# Minibinder mutations against phosphoglycerate kinase

The target is phosphoglycerate kinase from Pseudomonadota.

Target sequence: MSVIKMTDLDLAGKRVFIRADLNVPVKDGKVTSDARIRASLPTIELALKQGAKVMVTSHLGRPTEGEYNEEFSLLPVVNYLKDKLSNPVRLVKDYLDGVDVAEGELVVLENVRFNKGEKKDDETLSKNTLHCVTCS

Starting binder: MVFYDEELGDWVLLAKDENGEPDPFIFPGPIKYIYADGYSEEDYVPAENGVINITIILEESEEAEELEEDLRDFARIVSRLEGIDIRLRIIR

Modelled complex:
């Protein structure tokens, strides 16, 4: 059975979106255990080494959904990554309107839980697509 | 296509680009064409409103609910950023 591995792919110049588990303990603005970050590094490094435009999503902690809370910011993780990677690394907070990412750059998207989630696809939300019959 | 890369410990989602070549869950850059009914080359959809149907198979575990939420958040964000409609079907 032929199984494709990520190392078999050509990622140069491609926009690579990675859901990573960066939910690590943070104290006083610093990562106190890096095991999950280190587990995520091989995937991220592979994409960056190939010259991909890398964007990473993750949650951190359990903030009130939809509200920014500096205590749960991924900034400490980004600072850790800046020390570990030779590639440019930055945190982007206002990403829902678009993100510019350079080849070989890692952008960590701010804690996804700060966005308002759709807990259920209630009528308003599912028919959000309400993109309503008449409009189309 | 969905596969698990044991060396990386990650799930990887693949779709076809306009040349029919698979990419890792990744529509590099703005999507120019996508098969609306799977992967038919003749039915390329211009990127104005592409739809991608993805099926993810999860093992049942305490992590499954949290992972499903993370994947739905990911799909929503990526759809927004790439101008596409990623529709997930998650099977547990």
């Amino acid at each position: 059975m032929s199984v494709i591995k990520m190392t078999d792919l050509d990622l140069a110049g491609k926009r690579v979106f990675i859901r990573a588990d960066l939910n690590v303990p943070v104290k006083d603005g610093k990562v106190t255990s890096d095991a999950r970050i280190r587990a995520s590094l091989p995937t991220i490094e592979l994409a960056l080494k190939q010259g991909a435009k890398v964007m990473v999503t993750s949650h951190l902690g359990r903030p009130t959904e939809g509200e920014y809370n500096e205590e749960f910011s991924l900034l400490p993780v980004v600072n850790y990554l800046k020390d570990k990677l030779s590639n440019p690394v930055r945190l982007v907070k206002d990403y829902l309107d678009g993100v510019d990412v350079a080849e070989g750059e890692l952008v960590v998207l701010e804690n996804v839980r700060f966005n308002k989630g759709e807990k259920k696809d209630d009528e308003t939300l599912s028919k959000n697509t309400l993109h309503c019959v008449t409009c189309s | 296509m969905v596969f698990y890369d044991e060396e990386l410990g990650d799930w990887v989602l693949l779709a076809k680009d306009e040349n029919g070549e698979p990419d890792p869950f990744i529509f590099p850059g703005p999507i120019k064409y996508i098969y609306a009914d799977g992967y038919s080359e003749e039915d390329y959809v211009p990127a104005e409103n592409g739809v991608i149907n993805i099926t993810i198979i999860l093992e049942e575990s305490e992590e499954a609910e949290e992972l499903e939420e993370d994947l739905r958040d990911f799909a929503r964000i990526v759809s927004r950023l790439e101008g596409i409609d990623i529709r997930l079907r998650i099977i547990r």

All structures and binding outcomes here are computed predictions, not measurements.

## 1. D23F

What happens when the binder's loop residue Asp23 becomes phenylalanine?

Result: D23F is expected to help, and this candidate becomes the running best. Aspartate only grazes target Lys14, whereas the new ring rests against target Phe17. Covering that hydrophobic side chain probably accounts for the gain.

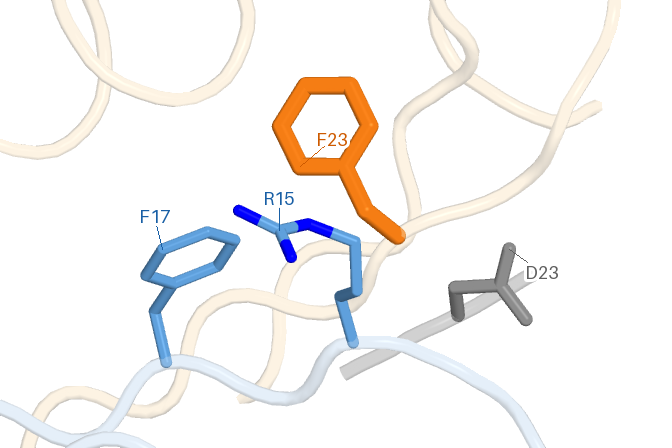
D23F near target Arg15 and Phe17, with the old binder overlaid on the new pose (old side chain gray, new orange, target residues blue). In every panel, a dashed line is a polar contact in that particular model; the text counts only contacts that most of the models share.

## 2. F74I

How does isoleucine compare with Phe74 in the binder's first helix?

Result: This candidate is predicted to bind more weakly. Phenylalanine spans target Phe17, Ile18, Arg19 and Thr57, but isoleucine reaches only Arg19 and Thr57, apparently underfilling the site.

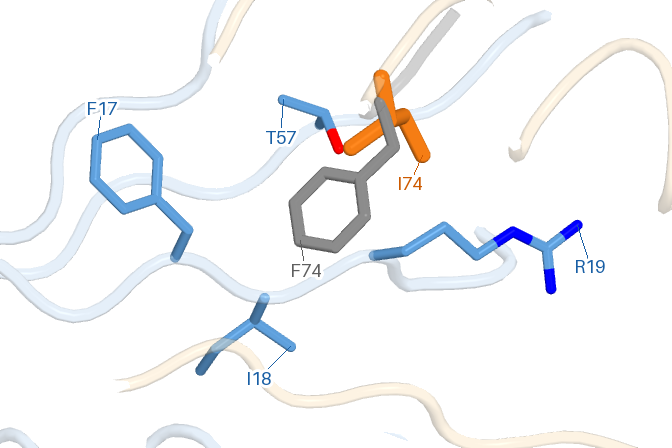
F74I with target Phe17, Ile18, Arg19 and Thr57.

## 3. P28E

What does glutamate do in place of Pro28, in the binder's third strand?

Result: P28E is computed to be favorable and joins D23F in the running best. Proline touches target Ile18 and Arg19, its backbone hydrogen-bonding to the latter. Glutamate keeps that bond, adds backbone pairing with Arg19, touches target Ala20, and hydrogen-bonds to Ser40 and the Asp21 backbone. The likely benefit is the backbone NH that proline lacks.

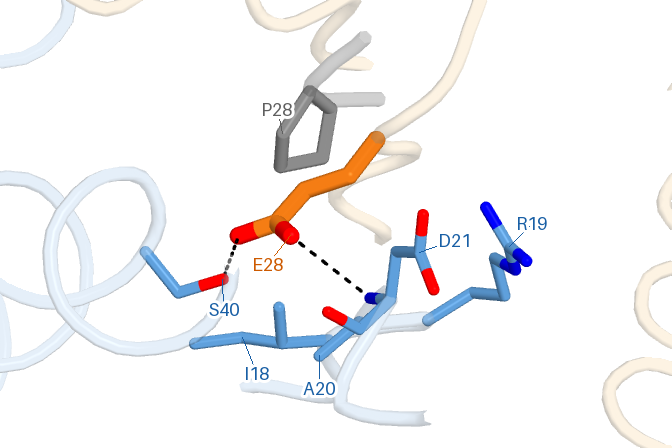
P28E with target Ile18, Arg19, Ala20, Asp21 and Ser40.

## 4. V78F

What follows from enlarging the binder's helical Val78 to phenylalanine?

Result: The mutation is expected to hurt. Valine meets target Phe17, and the ring additionally reaches Met55, Thr57 and Leu109. These added contacts do not explain the loss, though crowding is possible.

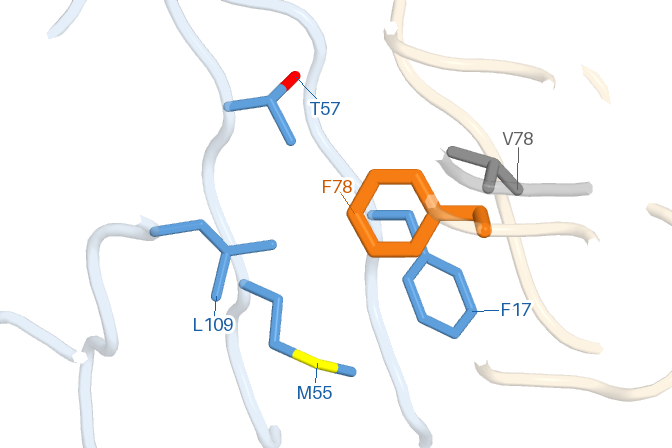
V78F with target Phe17, Met55, Thr57 and Leu109.

## 5. E82M

How does the binder fare with methionine replacing helical Glu82?

Result: Predicted binding is about the same, so Glu82 stays. Methionine trades a salt bridge with target Arg15 for packing against it and still touches target Phe17. The charge pair seems replaceable.

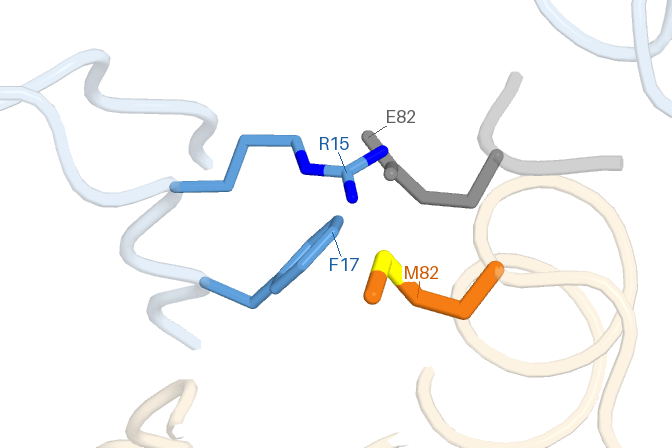
E82M with target Arg15 and Phe17.

## 6. F3S

What if Phe3, in the binder's first strand, becomes serine?

Result: This candidate is expected to be a weaker binder. The ring covers target Ile4, Lys5, Met6 and Leu9, while serine reaches only Ile4. A new hydrogen bond to that residue's backbone apparently cannot repay the lost hydrophobic contact.

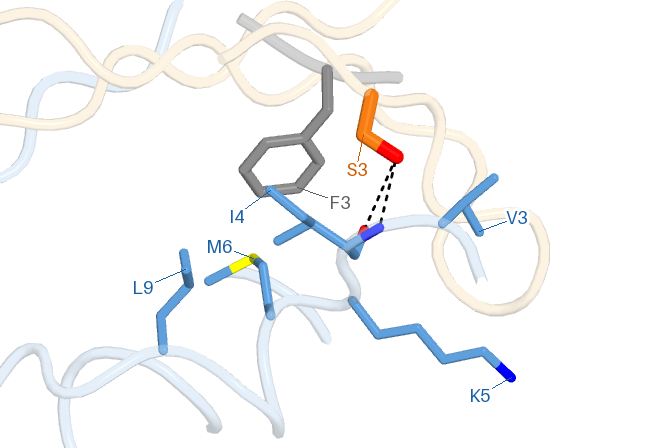
F3S with target Val3, Ile4, Lys5, Met6 and Leu9.

## 7. S61D

What is the effect of aspartate at the binder's loop residue Ser61?

Result: S61D is computed to be neutral and is not kept. Neither side chain engages the target consistently.

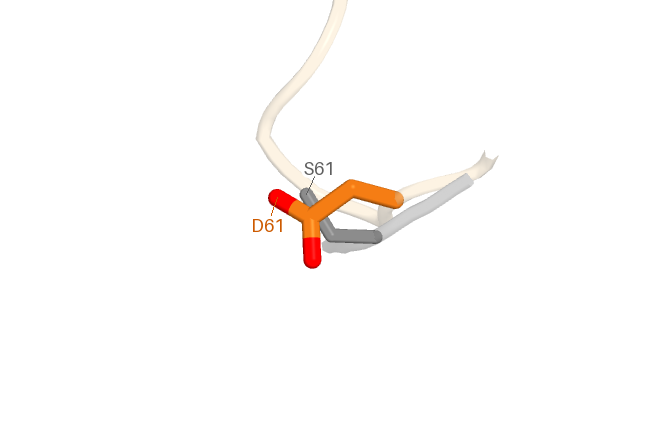
S61D, with no target residue near enough to draw.

## 8. L67I

How does the binder's helical Leu67 compare with its isomer, isoleucine?

Result: Weaker binding is predicted for L67I. Leucine lies against target Arg19, which isoleucine hardly reaches, and binder Asp70 also loses its packing there. Branching nearer the backbone may fit this spot poorly.

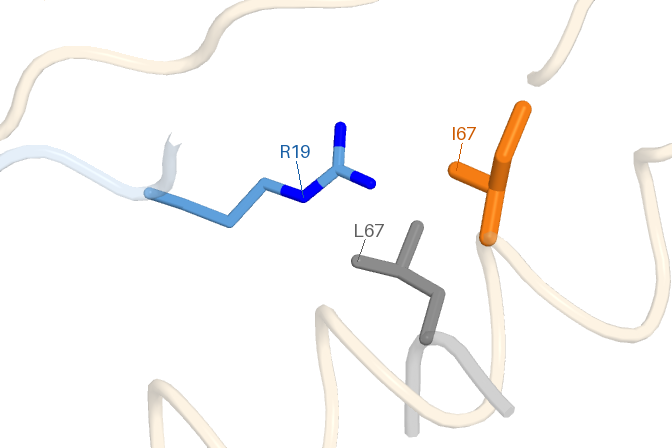
L67I with target Arg19.

## 9. D70S

What happens when serine replaces Asp70 in the binder's helix?

Result: Little change is expected, and Asp70 remains. Aspartate forms a salt bridge with target Arg19 and a hydrogen bond with target His59. Serine touches both and hydrogen-bonds to Arg19, while binder Asp73 picks up a bond to His59, perhaps compensating.

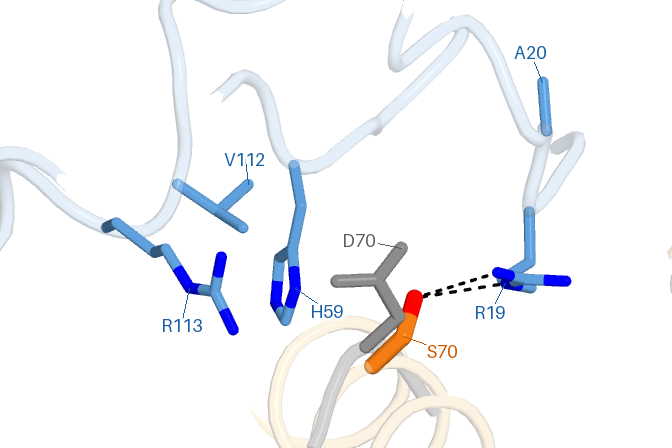
D70S with target Arg19, Ala20, His59, Val112 and Arg113.

## 10. E63D

What comes of shortening the binder's helical Glu63 to aspartate?

Result: The candidate is predicted to bind much like the running best, which stands. Glutamate forms a salt bridge with target Arg36 but sits near the negative target Asp21. Aspartate withdraws from both, so the lost attraction and repulsion may cancel.

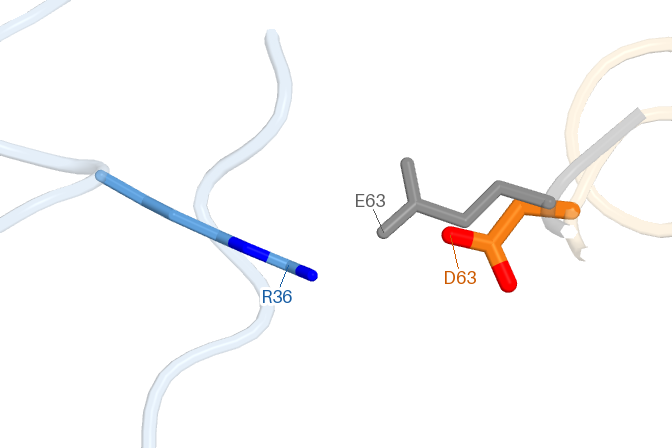
E63D with target Arg36.

## 11. D73T

How does threonine fare in place of the binder's helical Asp73?

Result: Computed binding hardly moves, and Asp73 is retained. Either residue leans on target Val112, suggesting that this contact needs no charge.

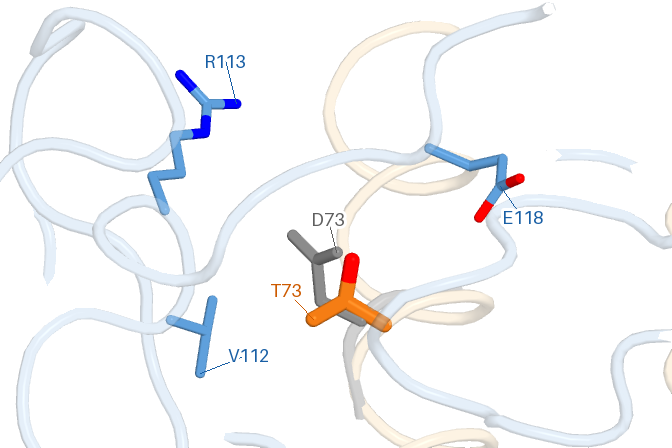
D73T with target Val112, Arg113 and Glu118.

## 12. F25L

What if Phe25, in the binder's third strand, becomes leucine?

Result: This candidate is predicted to bind more tightly and becomes the running best. Both side chains contact target Phe17, and binder Pro24 now also meets target Lys14. The smaller residue may let the adjoining loop settle closer.

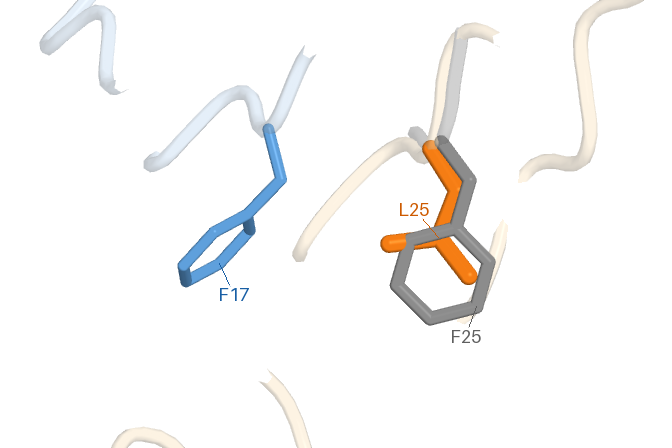
F25L with target Phe17.

## 13. E28L

What does leucine do in place of the binder's strand residue Glu28?

Result: E28L is expected to make little difference, so Glu28 stays. Leucine loses the hydrogen bonds to target Ser40 and Asp21, adds contact with target Thr43, and preserves backbone pairing with Arg19. This supports the backbone as the source of the earlier gain over proline.

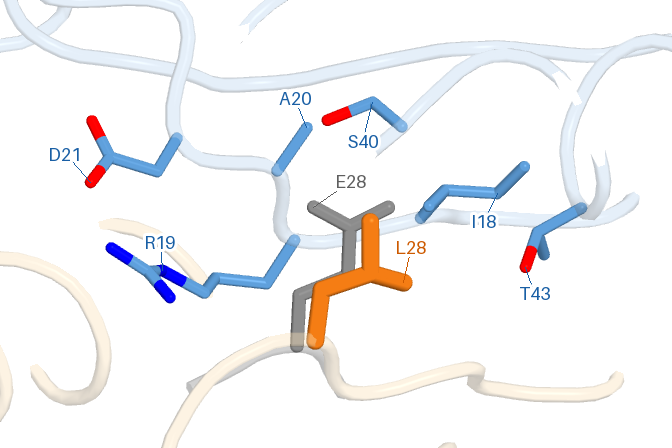
E28L with target Ile18, Arg19, Ala20, Asp21, Ser40 and Thr43.

## 14. P24R

How does the binder respond when its loop residue Pro24 becomes arginine?

Result: Predicted binding is similar, and the mutation is set aside. Arginine keeps proline's contacts with target Leu11 and Val16 and extends backbone pairing from target Phe17 to Arg15. Its positive charge near target Lys14 may offset that addition.

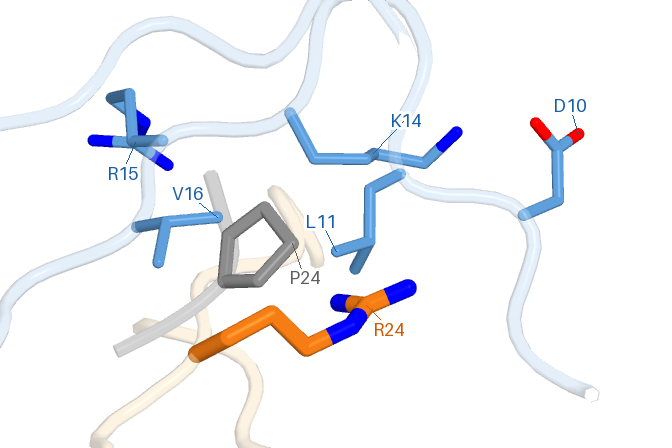
P24R with target Asp10, Leu11, Lys14, Arg15 and Val16.

## 15. F27D

What is the effect of aspartate at Phe27, in the binder's third strand?

Result: F27D is computed to be strongly unfavorable. Phenylalanine only brushes target Arg19, and aspartate makes no lasting contact. Yet the binder shifts, and its Asp5 and Leu8 lose contacts around target Lys5 and Met6. The ring may support the binder's own fold, since its direct contact cannot explain so large a loss.

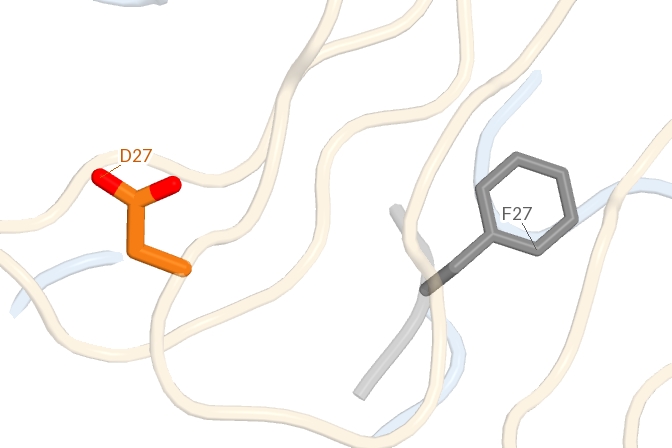
F27D, with the old binder overlaid on the new pose and no target residue near enough to draw.

## 16. P24M

What happens with methionine at the binder's loop residue Pro24?

Result: No appreciable change is expected, so proline remains. Methionine exchanges contact with target Lys14 for Leu9 and adds backbone pairing with target Arg15. As with arginine, binder Glu28 and Glu69 lose their links to target Asp21 and Lys119, respectively. That shared cost may explain both ties better than charge does.

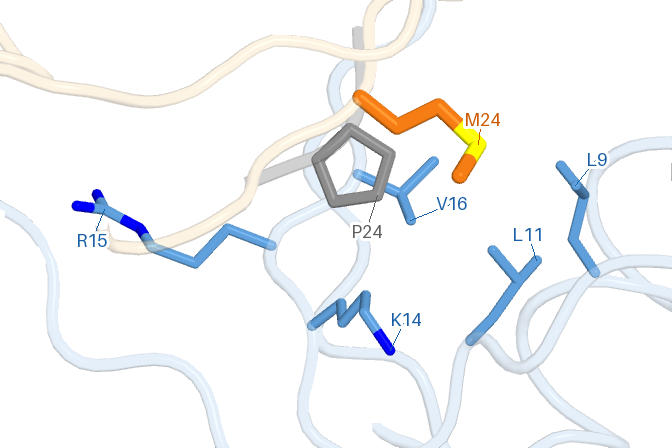
P24M with target Leu9, Leu11, Lys14, Arg15 and Val16.

## 17. E82Y

How does tyrosine compare with the binder's helical Glu82?

Result: A weaker binder is expected. Tyrosine touches target Arg15 and Phe17 without the salt bridge, while binder Phe23 loses contact with Phe17 and binder Pro24 with target Lys14. Because methionine gives up the same bridge harmlessly, bulk is the likelier cause.

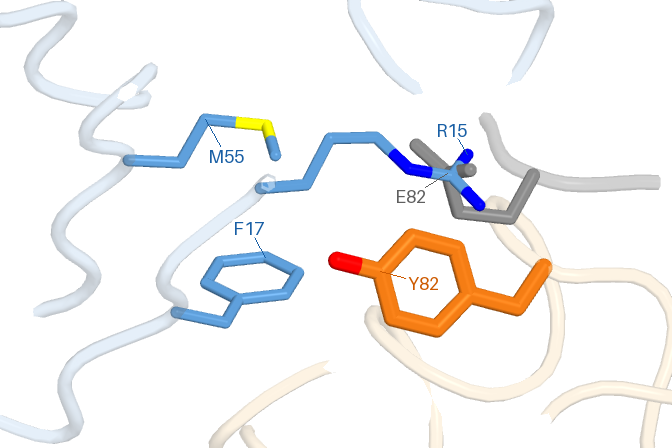
E82Y with target Arg15, Phe17 and Met55.

## 18. I26T

What if Ile26, in the binder's third strand, becomes threonine?

Result: The mutation is computed to be roughly neutral and is not adopted. Threonine loses contact with target Val16 and Ile18 but still touches Met6 and Thr43. Backbone pairing with target Phe17 and Arg19 survives and may matter more.

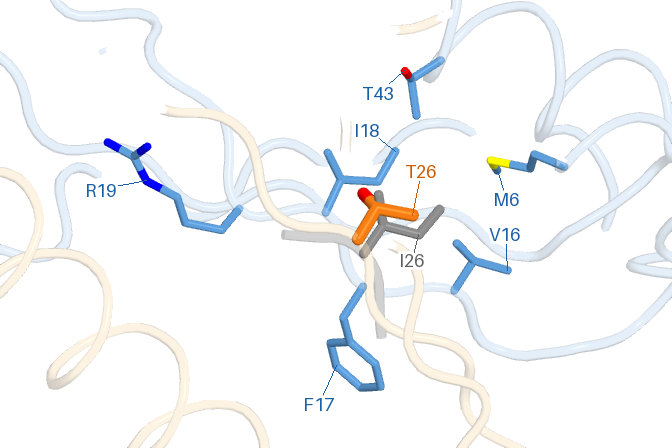
I26T with target Met6, Val16, Phe17, Ile18, Arg19 and Thr43.

## What the predictions favor

The best design carries D23F, P28E and F25L and is predicted to bind far more tightly than the starting binder.

Final binder: MVFYDEELGDWVLLAKDENGEPFPLIFEGPIKYIYADGYSEEDYVPAENGVINITIILEESEEAEELEEDLRDFARIVSRLEGIDIRLRIIR

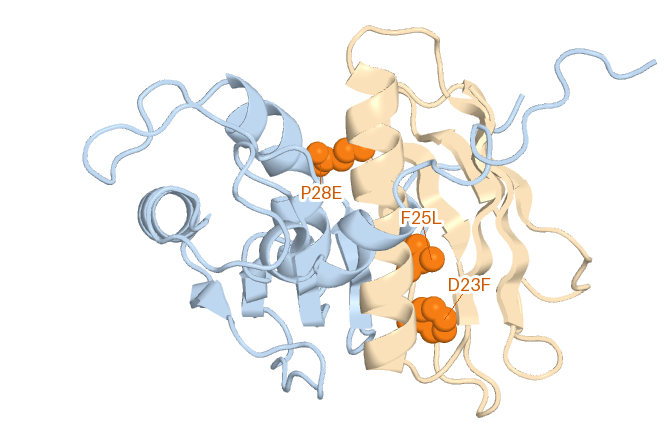
The final complex, with the target pale blue, the binder pale orange and side chains that differ from the start as orange spheres.

The predictions favor a binder that pairs its backbone with the target strand at Phe17 and Arg19, through binder positions 24, 26 and 28. These tolerate varied side chains, although position 28 prefers glutamate or leucine to proline.

Around that pairing, they favor well-fitted hydrophobic residues. Binder Phe23, Leu25, Phe74 and Val78 surround target Phe17, binder Leu67 meets target Arg19, and binder Phe3 covers the patch around target Met6. The charges at binder positions 70, 73 and 82 appear individually replaceable.

The changes to avoid in the binder, by these predictions, are shrinking Phe3 or Phe74, placing large aromatic rings at 78 or 82, using isoleucine at 67 and, above all, replacing Phe27 with aspartate.